The target is an MPN domain-containing protein from Cyanophyceae.

Target sequence: MASEAELSNARCYGDSRSATIADLLVTLLGITHQKAQQVIENVCGQSNLLDKAIAWQRFREATPLELRAAGLTQPQVGKVQAAIELGRRAYLEIPKDQNPVIDDPAVAAALLGADMMWQRVERFAVIALDVKHRVIGVEIIAQGTQTECLAHPREIFGWLMRVGAVRGIIAHNHPSGSLEPSPDDIQLTRQILKGAQTLAVPILDHLIIGNGDYRSLRQTTSLWQETPQENY

Starting binder sequence: MSFENVEKYAKFVLKLFDLFEERERRREEFSRRSYRRLFERNIDAFLRLAIEFLRSSKNPKERRKVLKYIIIFKKLLAELKRRS

A model of the two together, with the target as the first chain:
């Protein structure tokens, strides 16, 4: 029997992300599951229901007329379109104060500043950049407990691709304030730079953030000579 | 909060100001407003750290230097607002 805490955790950590399109429509619109299935079949076609990626594509592309023809009322069409637009903007809209152009590692360090300095645990952050190196997002990808912070290239590039970044900058802090890269920092950086070349999403730098200062691994190691990326 | 770390951050914020001044001198198309906001964010963060330091530290020499940085940054903030 699942405990009350286990059930609460499941609802908090994954219910919407694991939900089917039908489940989301029930939640969003308050319609029956049977009605939601009918709408999905009408929008996506029966053969497309066997391939979730195609079903999501069809639903994303549906026009208001197609949604009404599928059995939704005009207010329900509005809710669906608003939900899709909210999701699109949540991933693409950046507050103006996070929209500087990064042309020097000091600017990247300033962007991360107080959110990374003075922290008791290691955090690993990624800055997403557009083609002109303007910031389009910042995310904490990983946090350690008390001794280690584990970041993986999959999570770094997964997030960068999700937000539409064409370049990135990575950073992590050392709660001790030390700016010296560990051997693990160096090896992780090599892996990330090779992944950046394979995925065509250049990583411009890796910053180590201390308590009031920083170090650019691009400027202080040979790693970018070993595995070239775009320049600042 | 150690004095050395507060002073390192103050020096970092001063370097950031020098970079913003360089951008203005070059007259390149850049988001002047976004750089100003970034600088102001870091000054605000420094001021919060400096106040926390002053609440806990008893060392008069260090306290005077931190107060000096506070004055410098408040003057820089006022100057930036005048330029807008």
């Amino acid at each position: 029997m699942a405990s009350e805490a286990e059930l609460s955790n499941a609802r908090c950590y994954g219910d919407s992300r694991s939900a089917t399109i039908a489940d989301l429509l029930v939640t969003l619109l308050g319609i029956t599951h049977q009605k939601a299935q009918q709408v999905i079949e009408n929008v996506c076609g029966q053969s497309n229901l066997l391939d979730k990626a195609i079903a999501w594509q069809r639903f994303r592309e549906a026009t208001p007329l197609e949604l009404r023809a599928a059995g939704l009322t005009q207010p329900q069409v509005g809710k669906v379109q608003a939900a899709i637009e909210l999701g699109r903007r949540a991933y693409l809209e950046i507050p103006k104060d996070q929209n500087p152009v990064i042309d020097d590692p000091a600017v990247a360090a300033a962007l991360l500043g107080a959110d990374m300095m003075w922290q008791r645990v290691e955090r690993f952050a990624v800055i997403a950049l557009d083609v002109k190196h303007r910031v389009i997002g910042v995310e904490i990808i990983a946090q350690g407990t008390q001794t280690e912070c584990l970041a993986h290239p999959r999570e770094i590039f997964g997030w960068l691709m999700r937000v539409g970044a064409v370049r990135g900058i990575i950073a992590h802090n050392h709660p001790s304030g030390s700016l010296e890269p560990s051997p693990d920092d160096i090896q992780l950086t090599r892996q990330i730079l090779k992944g950046a070349q394979t995925l065509a999403v250049p990583i411009l730098d890796h910053l180590i953030i201390g308590n009031g200062d920083y170090r650019s691994l691009r400027q202080t190691t040979s790693l970018w000579q070993e595995t070239p990326q775009e320049n600042y | 909060m150690s004095f050395e770390n507060v002073e390192k951050y103050a020096k970092f914020v001063l370097k950031l100001f020098d970079l913003f001044e360089e951008r203005e001198r070059r007259r390149e198309e850049f988001s002047r407003r976004s750089y100003r906001r970034l600088f102001e964010r870091n000054i605000d963060a420094f001021l919060r750290l400096a106040i926390e330091f002053l609440r806990s530290s008893k060392n008069p020499k260090e306290r005077r230097k931190v107060l000096k940085y506070i004055i410098i940054f408040k003057k820089l903030l006022a100057e930036l607002k005048r330029r807008s």

All structures and binding effects described here are computational predictions, and none has been measured experimentally.

The first variant combines N5D in binder helix 1 with N42D in helix 2, and ranks far lower than the starting design. Binder N5 rests against target W118 and N211, whereas D5 keeps only W118. Binder N42 hydrogen-bonds to the backbone of target A110, a residue that D42 only grazes. Aspartate lacks the amide's hydrogen-bond donor, which could explain the lost bond, although either replacement may contribute to the result. The starting sequence remains the working design.

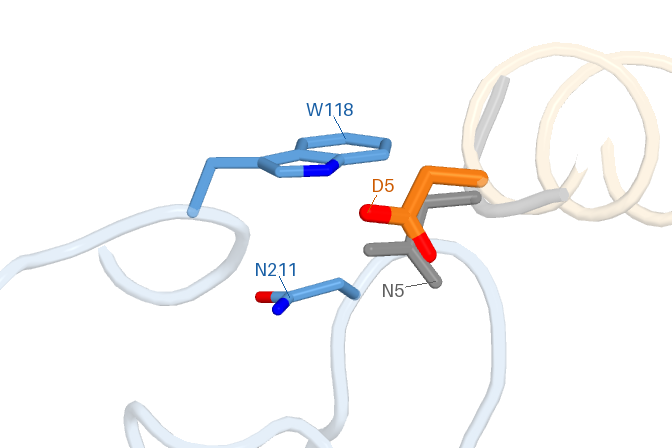
N5D is shown beside target W118 and N211, with the old side chain gray, the new one orange and the target residues blue. Here and below, any dashes link polar atoms that lie close in one sampled model; the text goes by what most predictions agree on, which may be fewer bonds.

R37Q, in helix 2, leaves predicted binding essentially unchanged. The arginine has no consistent partner in this design, and the glutamine only brushes target I94 and Q98. The positive charge seems to matter little at this stage, and the replacement is not kept.

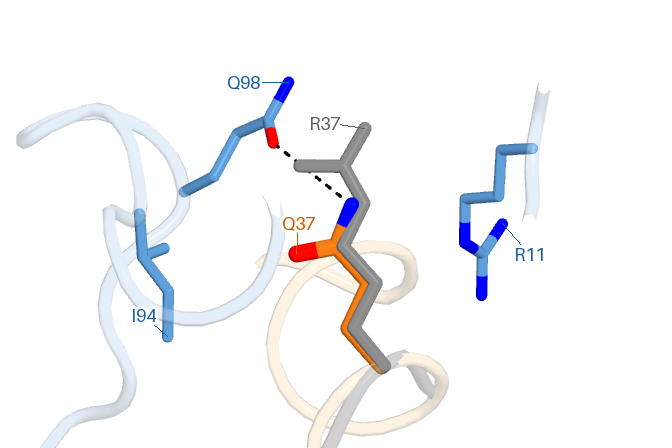
R37Q is shown near target R11, I94 and Q98, with the old binder overlaid on the new pose.

F12W in helix 1, together with R41Q in helix 2, gives a large predicted loss. Binder F12 nestles among target A106, A109, A110 and Y214. The larger tryptophan keeps A109 and Y214 but exchanges the other two for target M117 and G212. Binder position 41 merely trades a glancing contact with target L111 for one with A114. The whole binder also shifts, gaining some contacts while its N5, Y9 and Y35 lose their packing against target N211, G212 and P100, respectively. The indole may be too bulky for the alanine patch, but its effect is not isolated. Both replacements are dropped.

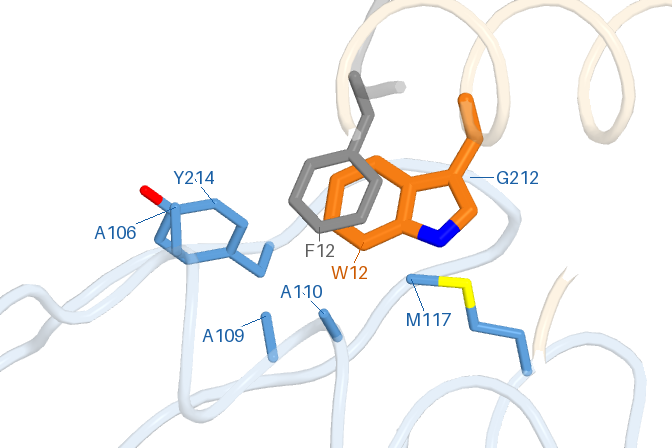
F12W is shown with target A106, A109, A110, M117, G212 and Y214.

Pairing L19I in helix 1 with S34Q in helix 2 makes a poorer predicted binder. Binder L19 lies against target D104, while the beta-branched isoleucine only skims D104, A106 and V107. Glutamine extends the reach of binder position 34 from target P100 to Q98 and N99 as well. Nearby, binder F30 picks up target V101, but binder Y35 loses P100. The added contacts apparently do not repay the disturbed packing, so the working design stands.

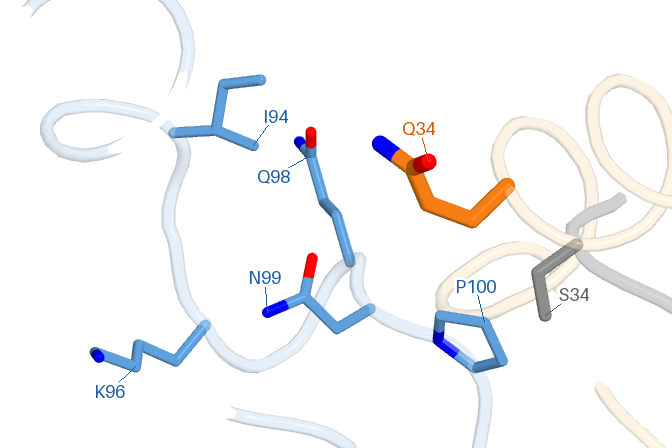
S34Q is shown alongside target I94, K96, Q98, N99 and P100.

With K8Q in helix 1, the ranking holds about level. The lysine forms a salt bridge with target D213 and lies against G212. Glutamine touches both and hydrogen-bonds to D213, suggesting that a neutral donor can stand in for the charge. K8 is retained.

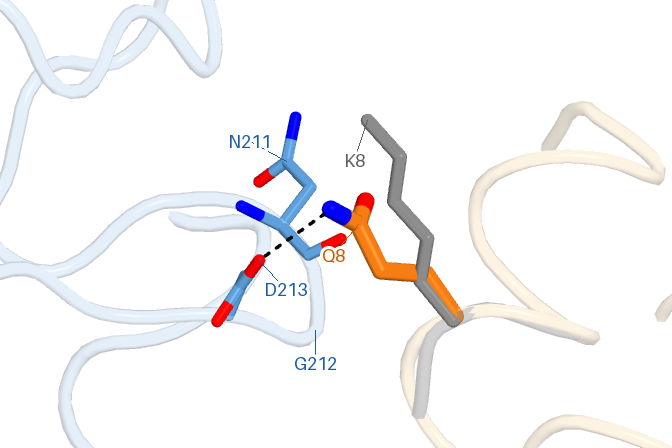
K8Q is shown with target N211, G212 and D213, with the old binder superimposed on the new pose.

The combination of F12Y in helix 1 and Y35L in helix 2 is strongly disfavored by the calculation. Binder Y12 preserves the phenylalanine's packing and adds hydrogen bonds to the backbone of target A106 and A110. Binder L35 still meets target V107 but gives up the tyrosine's contact with P100 and its hydrogen bond to the V101 backbone. Binder N42 also loses its packing against target A110. The cost could come from burying a hydroxyl at position 12, removing the tyrosine at 35, or both. Neither replacement is kept.

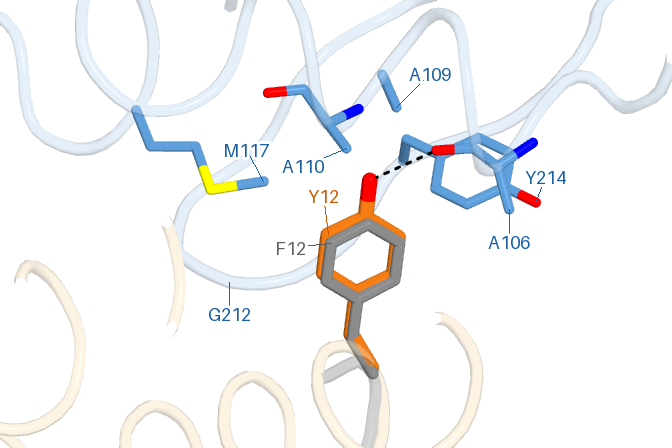
F12Y is shown among target A106, A109, A110, M117, G212 and Y214, with the old binder overlaid on the new pose.

A variant carrying K8D and S34I ranks far lower and is set aside. It cannot be placed reliably on the target, so its contacts are unknown. Aspartate would put a negative charge where binder K8 pairs with target D213, making repulsion plausible. Isoleucine might also crowd target P100, against which the small serine fits.

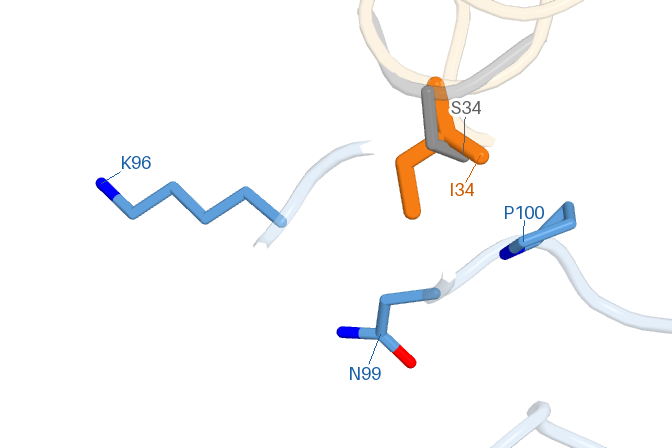
S34I is shown near target K96, N99 and P100, with the variant placed on the earlier design's pose.

R37V and L49M, both in helix 2, are together predicted to destabilize the complex. Neither residue at binder position 37 engages the target consistently, and methionine lies against target W118 just as leucine does. The contacts do not explain the loss, and the pair is discarded.

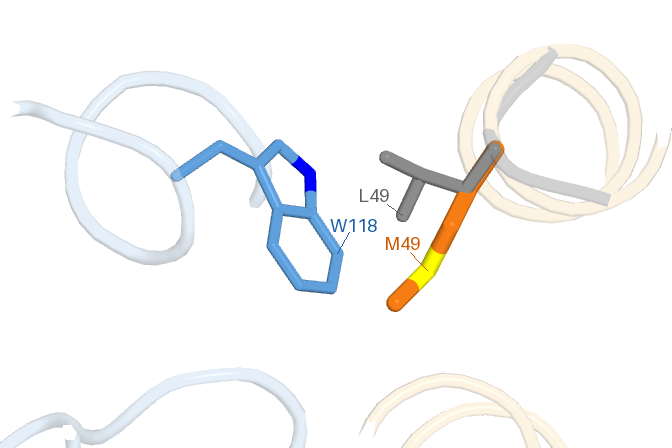
L49M is shown beside target W118, with the old binder superimposed on the new pose.

Combining N5L with S34W produces a large predicted loss. No dependable binding arrangement emerges for comparison. Leucine removes the polar amide next to target W118 and N211, and tryptophan demands much more room than serine beside target P100. Either could be responsible, and neither is carried forward.

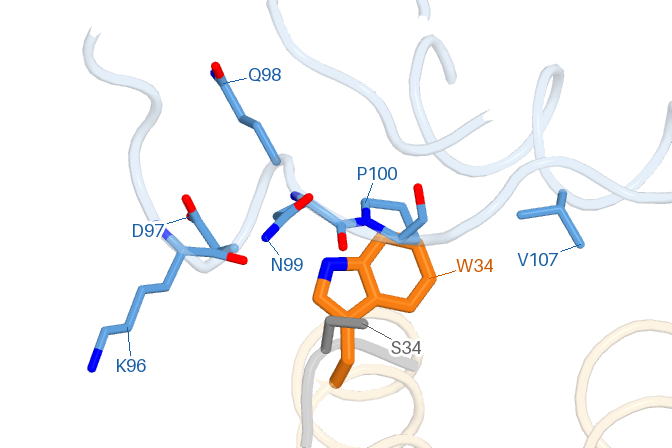
S34W is shown with target K96, D97, Q98, N99, P100 and V107, with the variant placed on the earlier design's pose.

L49V, in helix 2, gives a predicted gain. Valine maintains the leucine's contact with target W118, and binder Y9 acquires a backbone-to-backbone hydrogen bond with target G212. The shorter side chain may let helix 1 settle more closely against that target loop while still covering the tryptophan. This variant becomes the working design.

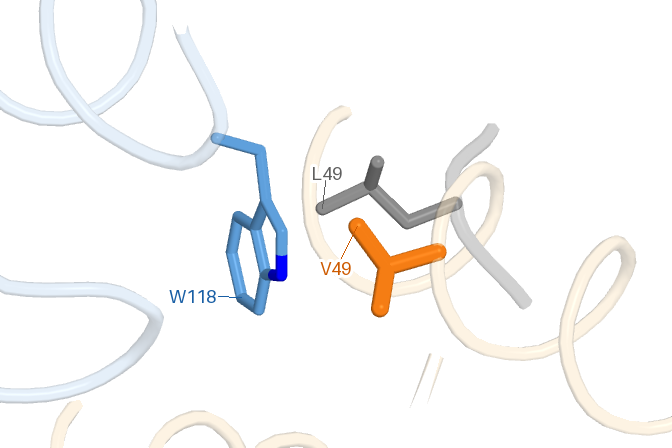
L49V is shown next to target W118.

L16K, in helix 1, makes a much poorer predicted binder than the new working design. The leucine sits against target A110, while the lysine variant has no reliable modelled placement. A likely reason is that a charge entering this nonpolar patch must shed water without finding a compensating partner. L16 stays.

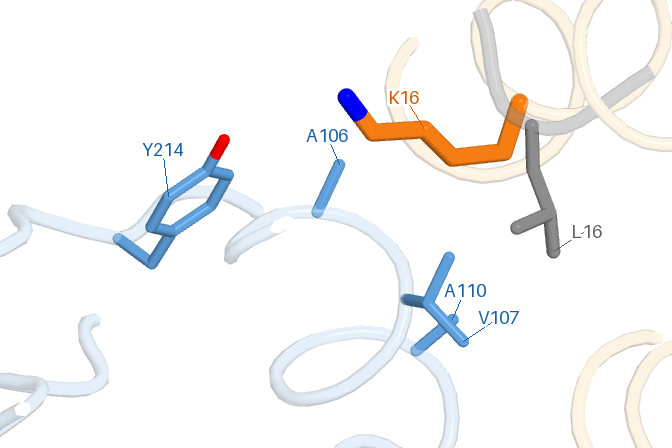
L16K is shown with target A106, V107, A110 and Y214.

N5G in helix 1 and S31T in helix 2 together make no appreciable difference to the ranking. Glycine reduces the asparagine's packing to faint contacts with target W118, N211 and G212. Threonine reaches target V101, where the serine has no regular partner. A loss and a gain may cancel, or both effects may be small. The pair is not adopted.

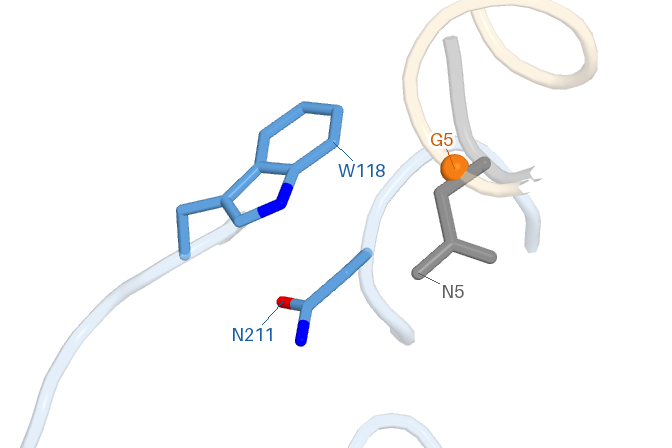
N5G is shown beside target W118 and N211.

Y35T, in helix 2, is disfavored by the calculation. The tyrosine spans target P100 and V107 and hydrogen-bonds to the V101 backbone, but threonine makes no lasting target contact. This single replacement suggests that a hydroxyl is of little use here without the ring's reach and packing surface. Y35 is retained.

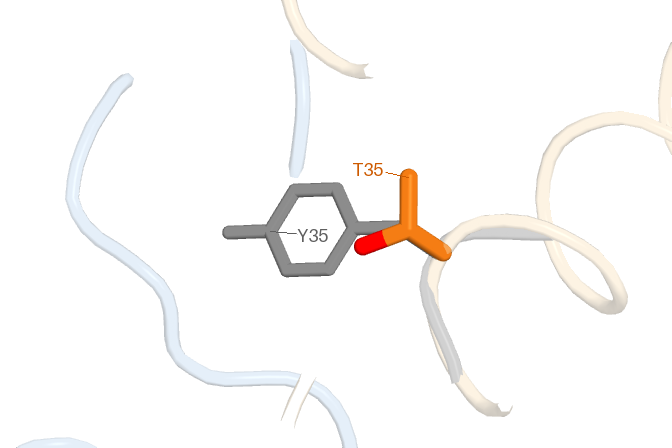
Y35T is shown with the old binder overlaid on the new pose and no target residue near enough to draw.

F30G with S31T, at the start of helix 2, is predicted to stabilize the complex. Neither original residue holds a consistent target contact. Binder G30 only grazes target D97 and Q98, but T31 forms a backbone-to-backbone hydrogen bond with D97 and a further hydrogen bond to target R134. Elsewhere, binder F20 gains packing against target V107 as binder Y35 loses it. Binder R23 adds a salt bridge to target D104, and binder R27 meets target V101.

Glycine may let the end of the helix adjust toward the target. That would fit the different contacts T31 makes when F30 is present, although neither replacement is tested alone. Both join L49V in the working design.

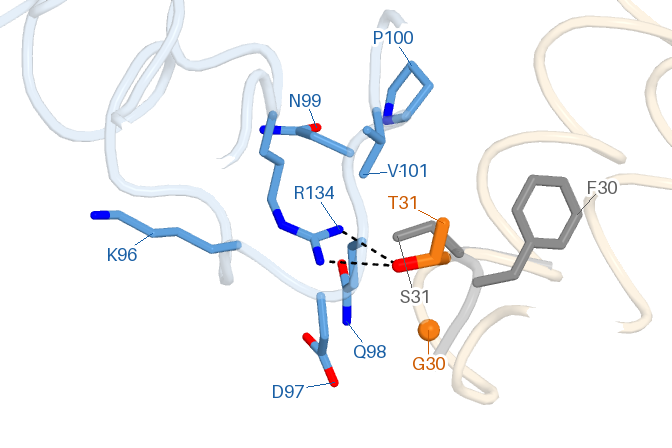
F30G and S31T are shown with target K96, D97, Q98, N99, P100, V101 and R134.

K61E, in helix 3, is about neutral in the calculation. Neither lysine nor glutamate engages the target steadily, which probably explains why reversing the charge is tolerated. The replacement is not kept.

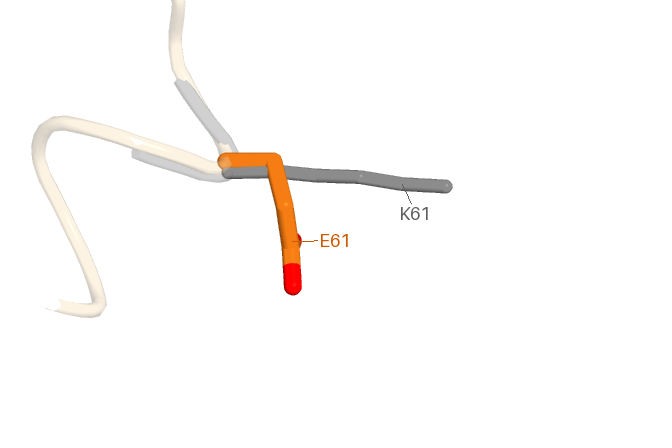
K61E is shown with no target residue close enough to draw.

V49F ranks lower than the working design. Phenylalanine still contacts target W118, but binder R23 loses its salt bridge to target D104. The larger ring may alter how the binder sits, with effects across the interface, in keeping with valine's advantage over leucine. V49 stays.

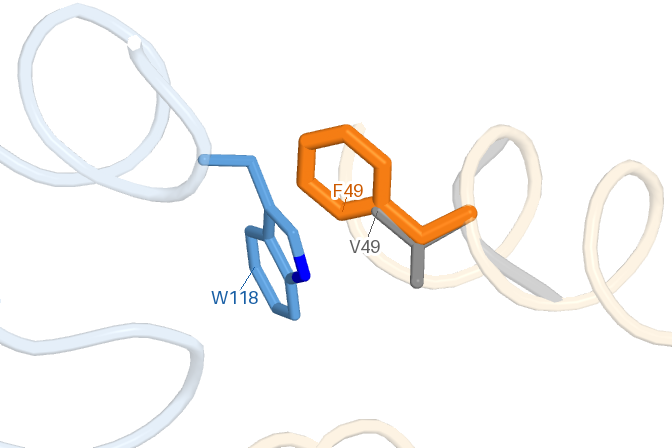
V49F is shown beside target W118, with the old binder superimposed on the new pose.

K8R brings a predicted loss. Arginine preserves the lysine's packing and salt bridge with target D213 and adds contact with G212, yet the distant hydrogen bond between binder T31 and target R134 disappears. Given the earlier tolerance of glutamine, the bulkier guanidinium group seems a likelier cause than charge. K8 is retained.

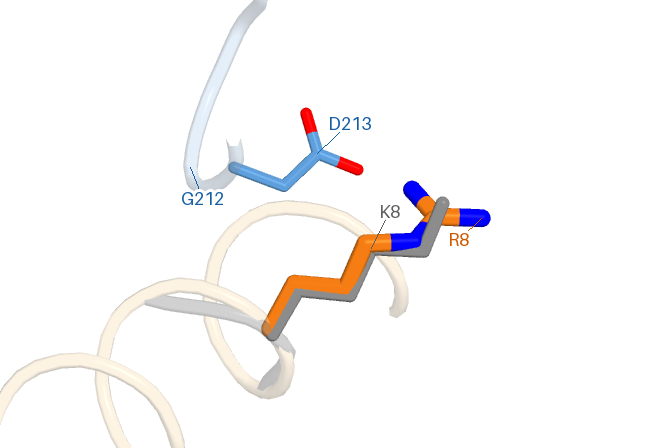
K8R is shown with target G212 and D213.

The best design overall carries F30G, S31T and L49V. It ranks far higher than the starting design, and its interface is predicted with confidence.

Final binder sequence: MSFENVEKYAKFVLKLFDLFEERERRREEGTRRSYRRLFERNIDAFLRVAIEFLRSSKNPKERRKVLKYIIIFKKLLAELKRRS

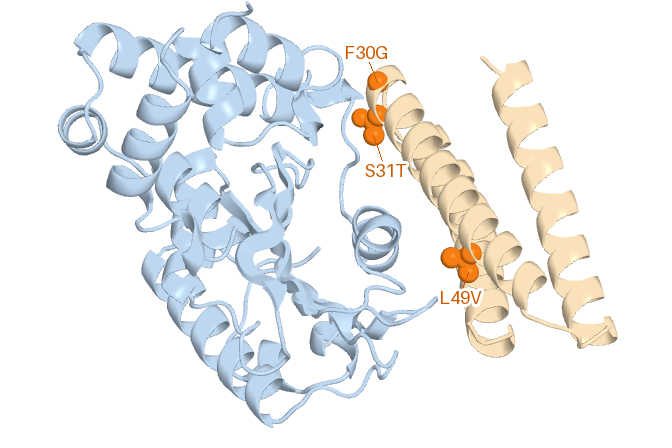
The whole final complex is shown with the target pale blue, the binder pale orange and the side chains that differ from the start as orange spheres.

Against this target, the predictions favor a nonpolar center bordered by hydrogen bonds and salt bridges. Binder F12, L16, F20 and L38 cover the helical surface formed by target A106, V107, A109, A110 and L111, with F12 also reaching Y214. Beside them, binder position 35 suits a tyrosine long enough to bond to the target V101 backbone, and position 42 supplies an amide for the backbone of target A110. Around target W118, binder M1 and Y9 provide packing, and position 49 does best with a compact valine.

At the edges, the favored design meets target D103, D104 and D115 with binder R23, R27 and R41, and target D213 accepts lysine or glutamine at binder position 8. Binder G30 and T31 are favored as a pair near target D97 and R134, with binder E28 also bridging to R134.

The single replacements argue against lysine at binder position 16, a short side chain at 35, a bulky ring at 49 and arginine at 8. Aspartate at 5, 8 or 42, larger aromatics at 12 and larger residues at 34 also look unfavorable, though that evidence comes only from paired replacements. Throughout, the predictions favor a fit across the whole interface, since several variants add a local contact and still rank lower.